The surface this nanobody covered was mostly helical. It belonged to a DUF4296 domain-containing protein from Lewinellaceae, and it mixed acidic side chains with patches of leucine, isoleucine and methionine. Every structure and binding outcome here came from computation, and nothing was measured in the laboratory.

The target: MHPKIFILILFGAVLTAGCGEKQEKLLIDEDKLVNILAEVHMAEGEMETVNMSDRDTLGKSLYQLIMTHYGVRREDFDQTMIILREDPDRLERVYEKVLDKLSKIQAQYPDKN

The starting nanobody: QVQLVESGGGLVQAEGSLRLSCLVSGDDIRLSVMGWYRQAPGKQREFVARIDDGDNTFYADSVRGRFTISKDNSKKTLYLQMGSLQPEDTAVYYCRLLPSLGYWGQGTQVTVSS

We number each chain sequentially, without an antibody numbering scheme. Changed residues are always the binder's, and the residues they touch are the target's. Each mutant was built on the best design so far, the reference, and compared with it.

## Arg50Ser + Pro99Phe

In CDR2, Arg50 formed a salt bridge with the target's Glu46 and lay against Leu62. In CDR3, Pro99 touched Leu65 and His69. After both changes, the binder was predicted to hold on more loosely. No reliable pose emerged, so we could not tell which change was responsible.

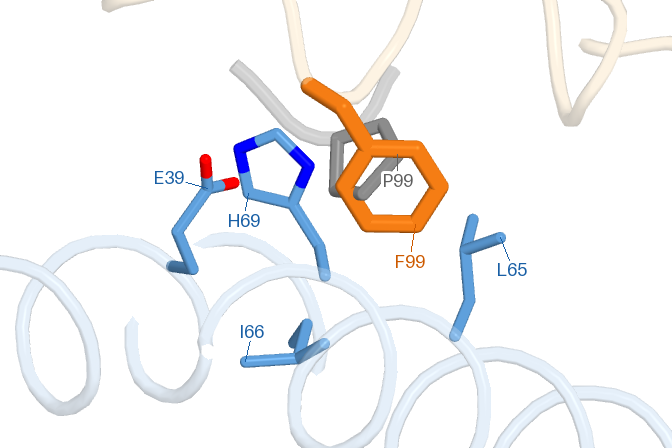
Pro99Phe overlaid on the earlier pose near Leu65 and His69, with the old side chain gray, the new one orange and target residues blue. Each close-up shows one of several predicted models, with close polar atoms joined by dashes; the text counts only contacts that most of the models share.

## Phe58Trp + Ser100Asp

Phe58, in CDR2, rested on the target's Leu58, while the backbone of Ser100, in CDR3, hydrogen-bonded to Glu39. This pair helped predicted binding greatly and became the reference.

Trp58 spread across Asp54, Thr57, Leu58 and Ser61, hydrogen-bonding to Thr57. Asp100 kept the backbone bond and added contact with Met42. Tryptophan's broad ring and NH donor plausibly suited this partly polar patch, although the two changes shared the credit.

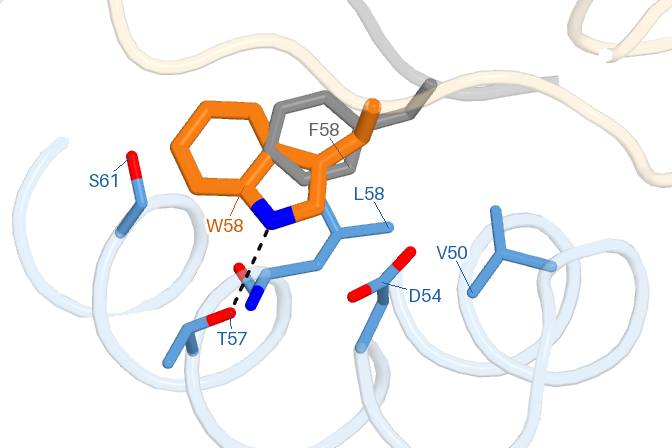
Phe58Trp beside the target's Asp54, Thr57, Leu58 and Ser61.

## Trp58Lys + Pro99Met + Gly102Leu

Trp58 covered that patch, Pro99 now lay on Met42, and Gly102, in CDR3, grazed Gln108. Introduced together, these changes were a large predicted setback. The model found no convincing pose. Losing the ring may have mattered, as may enlarging the loop residues.

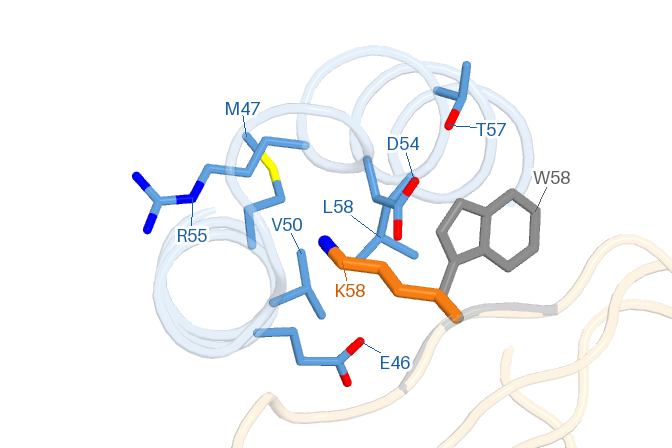
Trp58Lys overlaid on the earlier pose near Asp54, Thr57 and the target's Leu58.

## Trp58Leu + Leu97Tyr + Asp100Lys

Here Trp58 changed along with two CDR3 residues: Leu97, which brushed Leu65, and Asp100, which touched Glu39 and Met42. The computed outcome was a large loss. Again the pose was uncertain, leaving the smaller side chain, added bulk and reversed charge all as suspects.

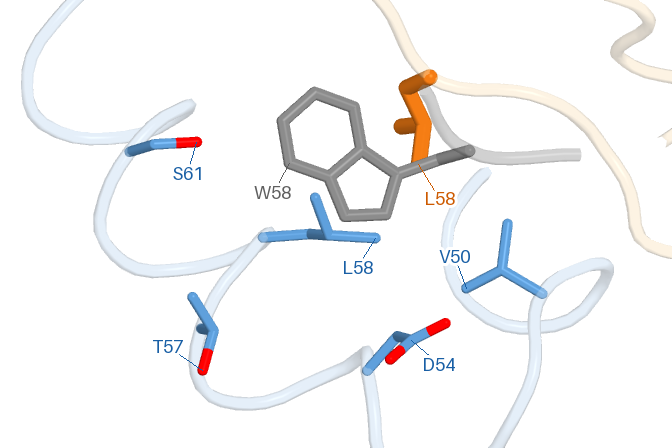
Trp58Leu near the target's Thr57, Leu58 and Ser61.

## Leu98Ile + Tyr103Leu

In CDR3, Leu98 lay against Glu39, Leu65 and His69, whereas Tyr103 had no lasting contact. The modelled interface became neither stronger nor weaker.

Ile98 shifted to Leu62, and Leu103 stayed uninvolved. The binder's Arg50 traded its salt bridge for a hydrogen bond to Ser61, hinting that the bridge was replaceable.

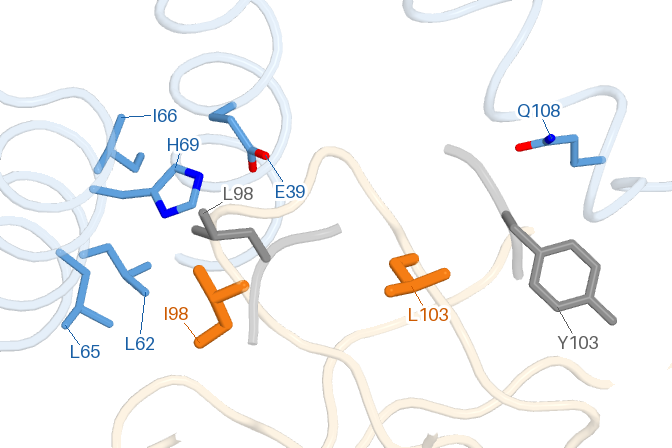
Leu98Ile + Tyr103Leu with the target's Leu62, Leu65, His69 and Gln108.

## Arg50Val + Leu101Asn

Arg50 still paired with Glu46 in the reference, and Leu101, in CDR3, skimmed Glu39 and Tyr70. Predicted affinity was reduced.

Val50 scarcely reached the target's Leu58. Asn101 hydrogen-bonded to Glu39 and touched Met42 and Ile105, while the binder's Arg96 picked up Glu46. These contacts did not readily explain the loss.

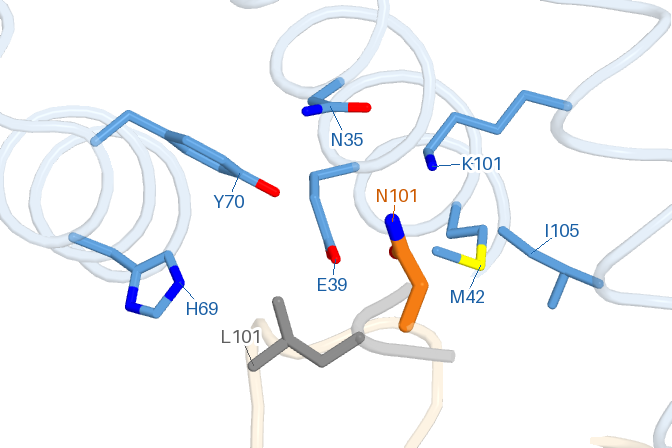
Leu101Asn near the target's Glu39, Met42 and Ile105.

## Pro99Asp + Leu101Phe

Pro99 sat on Met42, and Leu101 made only glancing contacts. This mutant was predicted to grip less tightly than the reference.

Asp99 made a backbone hydrogen bond to His69, and Phe101 lay across Glu39, Leu65, Ile66 and His69. Perhaps bringing a carboxylate near the acidic Glu39 cost more than the extra packing returned.

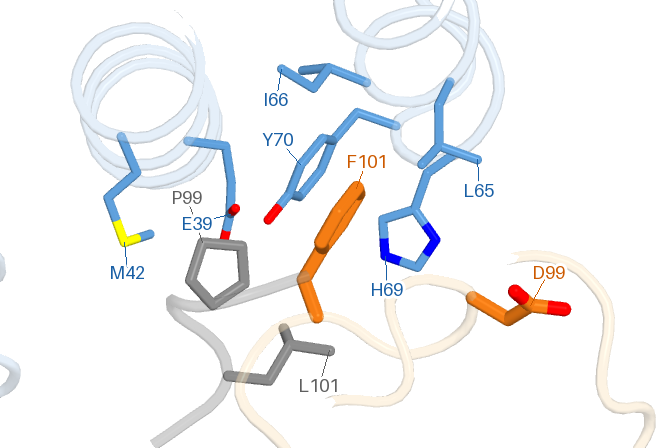
Pro99Asp + Leu101Phe near Glu39, Leu65, Ile66 and His69.

## Pro99Arg + Gly102Gln

These changes replaced Pro99, on Met42, and Gly102, at the edge of Gln108. They hurt predicted binding badly and left no dependable pose. Two long side chains may have been too much for this loop.

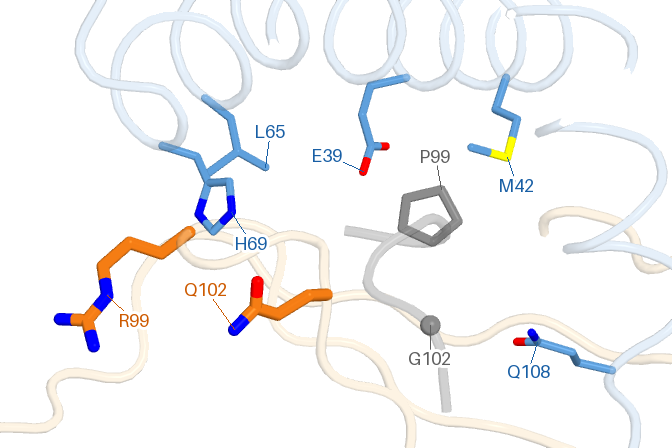
Pro99Arg + Gly102Gln overlaid on the earlier pose near Met42, His69 and Gln108.

## Arg50Ser + Tyr103Asn

Arg50 touched Glu46 and Leu62, and Tyr103 had no steady partner. For predicted binding, this pair was neutral.

Ser50 only brushed the target's Leu58, and Asn103 remained uninvolved. The binder's Arg96 and Trp104 gained contact with Met42, and Trp104 also met Ile105, possibly compensating. So this design apparently could do without the Glu46 salt bridge.

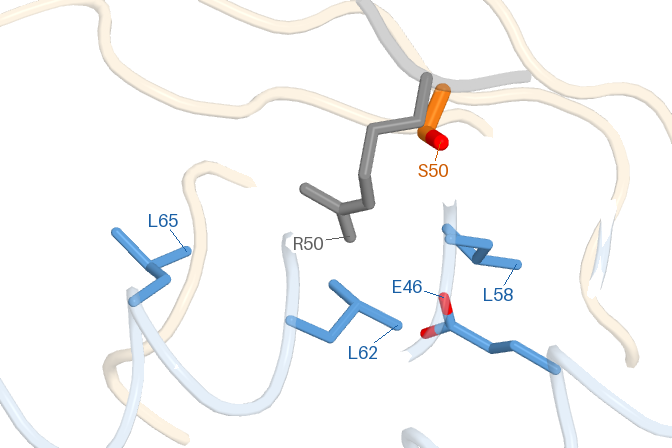
Arg50Ser near the target's Glu46, Leu58 and Leu62.

## Arg50Tyr + Leu98Ile

This mutant altered Arg50, the partner of Glu46, and Leu98, which touched Glu39, Leu65 and His69. Against the reference, the computed outcome was a wash.

Tyr50 lay along the target's Leu58, Ser61 and Leu62, hydrogen-bonding to Ser61, while Ile98 kept only Leu65. Aromatic packing may have offset the lost contacts.

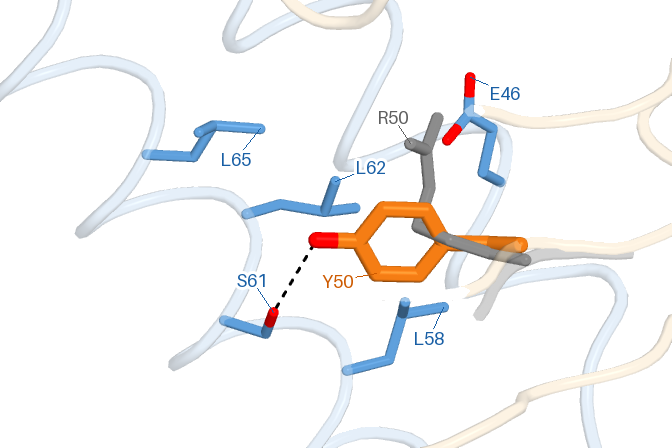
Arg50Tyr beside the target's Glu46, Leu58, Ser61 and Leu62.

## Arg50Asn + Leu97Ile + Pro99Asp

Arg50 bridged to Glu46, Leu97 grazed Leu65, and Pro99 rested on Met42. Under these changes, the modelled interface became much weaker.

Asn50 hydrogen-bonded to Glu46, Ile97 had no steady contact, and the backbone of Asp99 again bonded to His69. Since Arg50 had been replaceable, suspicion fell on Asp99, now in two losing mutants, though never alone.

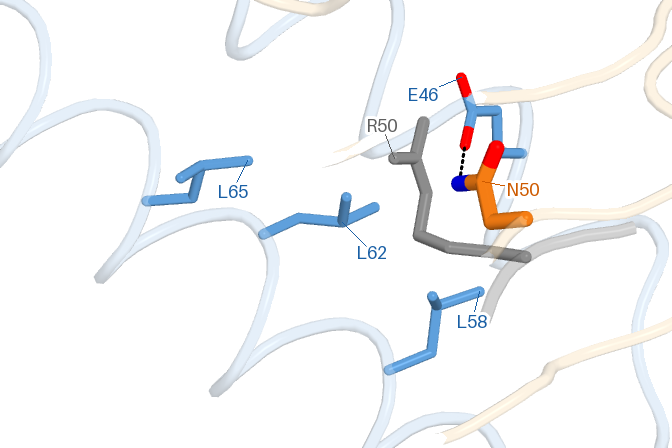
Arg50Asn near the target's Glu46 and Leu62.

## Met34Leu + Trp58Phe + Asp100Asn

Met34, in CDR1, had no regular target contact. Trp58 hydrogen-bonded to Thr57, and Asp100 touched Glu39 and Met42. Predicted affinity fell.

Leu34 stayed out of contact. Phe58 touched the target's Thr57 and Leu58 without the hydrogen bond, and Asn100 kept its backbone bond but left Met42. Largely undoing the earlier successful pair probably accounted for the decline.

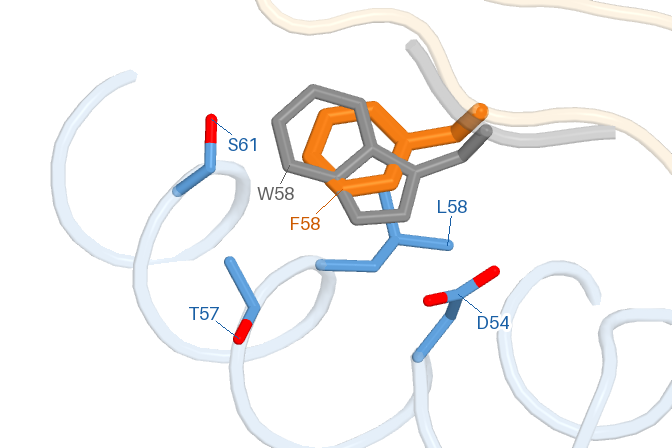
Trp58Phe beside the target's Asp54, Thr57, Leu58 and Ser61.

## Val33Phe + Trp58Met

Val33, in CDR1, leaned on Leu65, and Trp58 spanned its patch around Thr57. After these changes, the binder was predicted to hold on far more loosely. No trustworthy pose appeared. Methionine could not supply tryptophan's ring or donor, and phenylalanine may also have crowded Leu65.

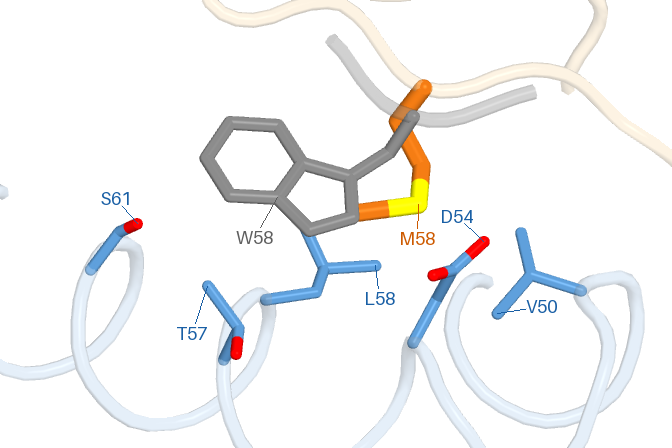
Trp58Met near the target's Thr57, Leu58 and Ser61.

## Asp100Pro + Leu101Phe

Asp100 bonded to Glu39 through its backbone, and Leu101 lightly touched Glu39 and Tyr70. The pair did great harm to predicted binding, and the pose was unresolved. Proline has no backbone NH to donate, which offered one explanation, but Phe101 had also appeared in an earlier loss.

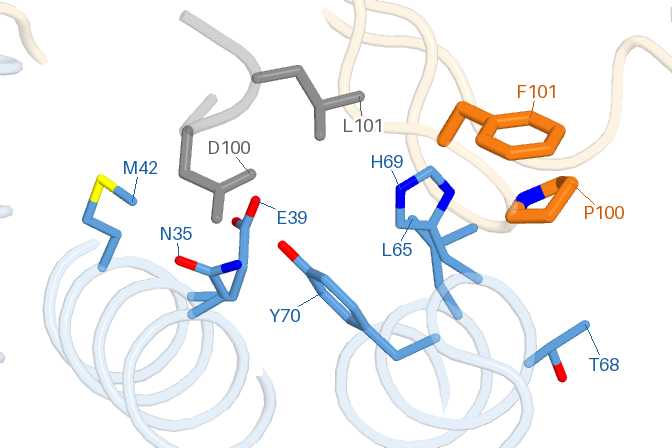
Asp100Pro + Leu101Phe overlaid on the earlier pose near Glu39, Met42 and Tyr70.

## Trp58Leu + Pro99Phe

Trp58 lay across the helix around Thr57, and Pro99 touched Met42. Replacing both was a major predicted setback.

The binder's Leu58 touched the target's Val50 and Leu58 but lost Thr57. Phe99 reached Leu62, Leu65, Ile66 and His69. That hydrophobic contact apparently could not make up for the missing tryptophan, or was itself unfavorable.

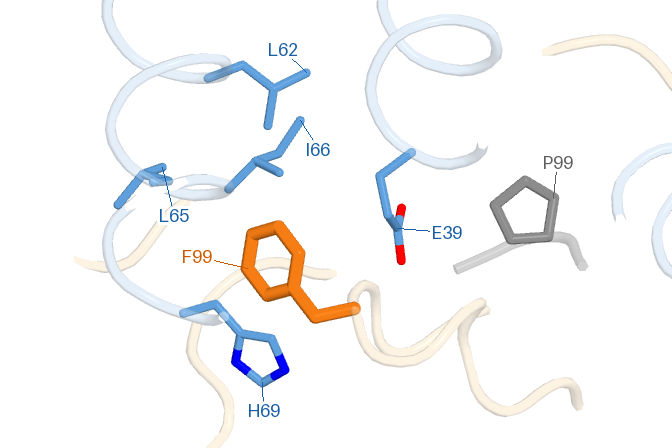
Pro99Phe near Leu62, Leu65, Ile66 and His69, with the old binder overlaid on the new pose.

## Val33Leu + Pro99Ser

Val33 touched Leu65, and Pro99 touched Met42. The computed outcome was a gain, and this mutant became the reference.

Leu33 reached both Leu65 and His69, while Ser99 only skimmed the target. The binder's Arg96 regained Met42, and Asp100 and Trp104 made hydrogen bonds with Lys101 and Ile105, respectively. Leucine's reach may have helped, as may a more flexible loop settling differently.

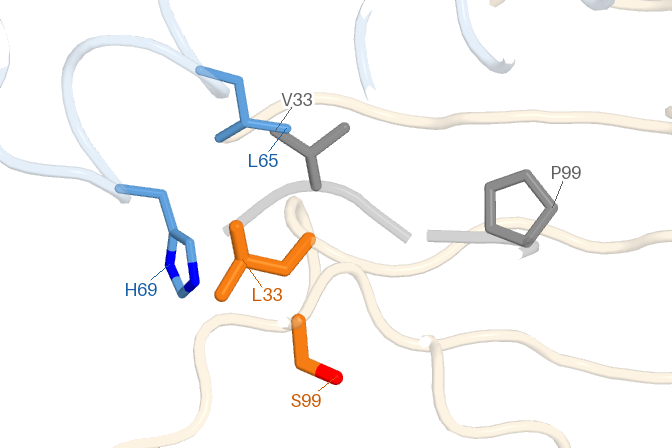
Val33Leu + Pro99Ser near Leu65 and His69, with the old binder overlaid on the new pose.

## Met34Leu + Leu101Asp + Gly102Ala

Met34 remained out of contact. The backbone of Leu101 now bonded to Gln108, and Gly102 grazed Ile105 and Gln108. The modelled interface became stronger, so all three changes were carried forward.

Ala102 settled on Ile105, Asp101 brushed the target's Lys101 and Gln108, and Leu34 had no steady contact. The binder's Tyr37 gained Met42, and Leu98 gained Leu65. A methyl group against isoleucine and an acid near lysine both made chemical sense, but neither was tested alone.

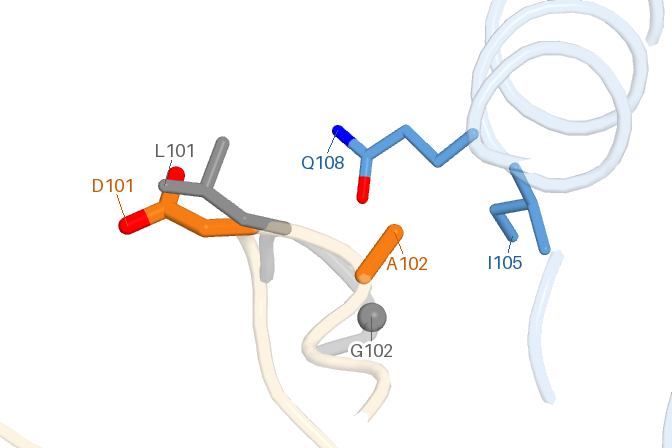
Leu101Asp + Gly102Ala near the target's Ile105 and Gln108.

## Ser32Ile + Ser99Lys + Ala102Ile

Ser32, in CDR1, just reached Leu65. Ser99 skimmed Glu39, His69 and Tyr70, and Ala102 sat on Ile105. Predicted affinity dropped.

Ile32 and Lys99 made only marginal contacts, and Ile102 lost Ile105. The binder's Leu33 also left Leu65 and His69, suggesting that the added bulk had shifted the fit.

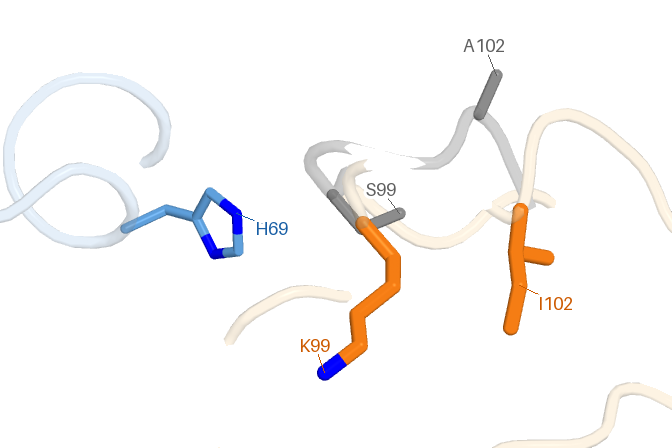
Ser99Lys + Ala102Ile with the target's His69, the old binder overlaid on the new pose.

## Ser99Tyr + Ala102Asn

Ser99 lay lightly by His69, and Ala102 rested on Ile105. This mutant was predicted to hold on more loosely than the reference.

Tyr99 met His69 as the binder's Leu98 lost it, and Asn102 had no steady contact. Tyrosine may simply have displaced a neighbor while asparagine gave up useful packing.

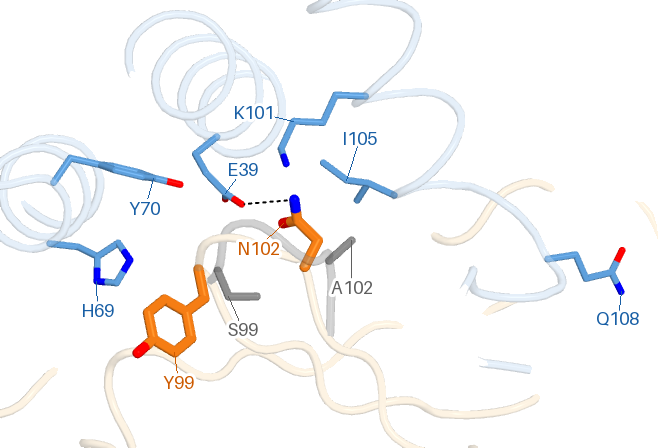
Ser99Tyr + Ala102Asn near the target's His69 and Ile105.

## What the predictions favored

The best design carried Val33Leu + Met34Leu + Phe58Trp + Pro99Ser + Ser100Asp + Leu101Asp + Gly102Ala. It was predicted to bind far better than the start, with a confidently modelled interface.

Its sequence: QVQLVESGGGLVQAEGSLRLSCLVSGDDIRLSLLGWYRQAPGKQREFVARIDDGDNTWYADSVRGRFTISKDNSKKTLYLQMGSLQPEDTAVYYCRLLSDDAYWGQGTQVTVSS

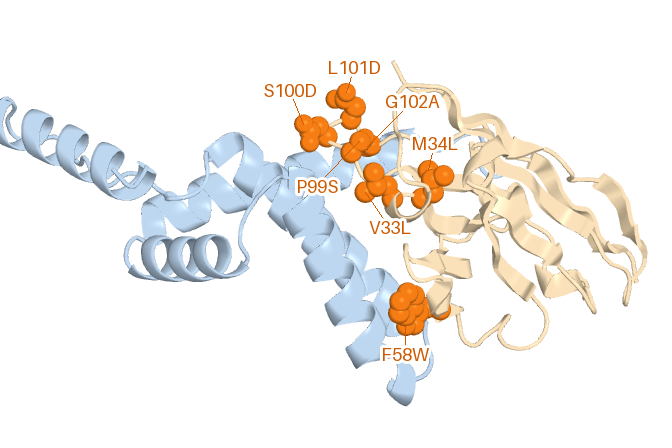
The final complex, with the target pale blue, the binder pale orange and side chains that differ from the start as orange spheres.

The predictions favored tryptophan at binder position 58, covering the target's Thr57, Leu58 and Ser61 and hydrogen-bonding to Thr57. They favored leucines at 33 and 98 against Leu65 and His69. In CDR3 they preferred a small residue at 99, aspartates at 100 and 101, and alanine at 102 against Ile105. Asp100 ended up hydrogen-bonded to the target's Asn35, Tyr70 and Lys101.

Unchanged binder residues carried much of the rest. Arg96 paired with Glu39, aromatic Tyr37 and Phe47 lay against Glu46, Asp61 bonded to the backbone at Thr49 and Asn51, and Trp104 met Ile105 and Gln108. Positions 50 and 103 looked more tolerant.

Because changes always came in groups, each preference remained an inference. Still, the predictions argued against replacing Trp58, against large or charged residues at 99, against proline at 100 or phenylalanine at 101, and against anything bigger than alanine at 102.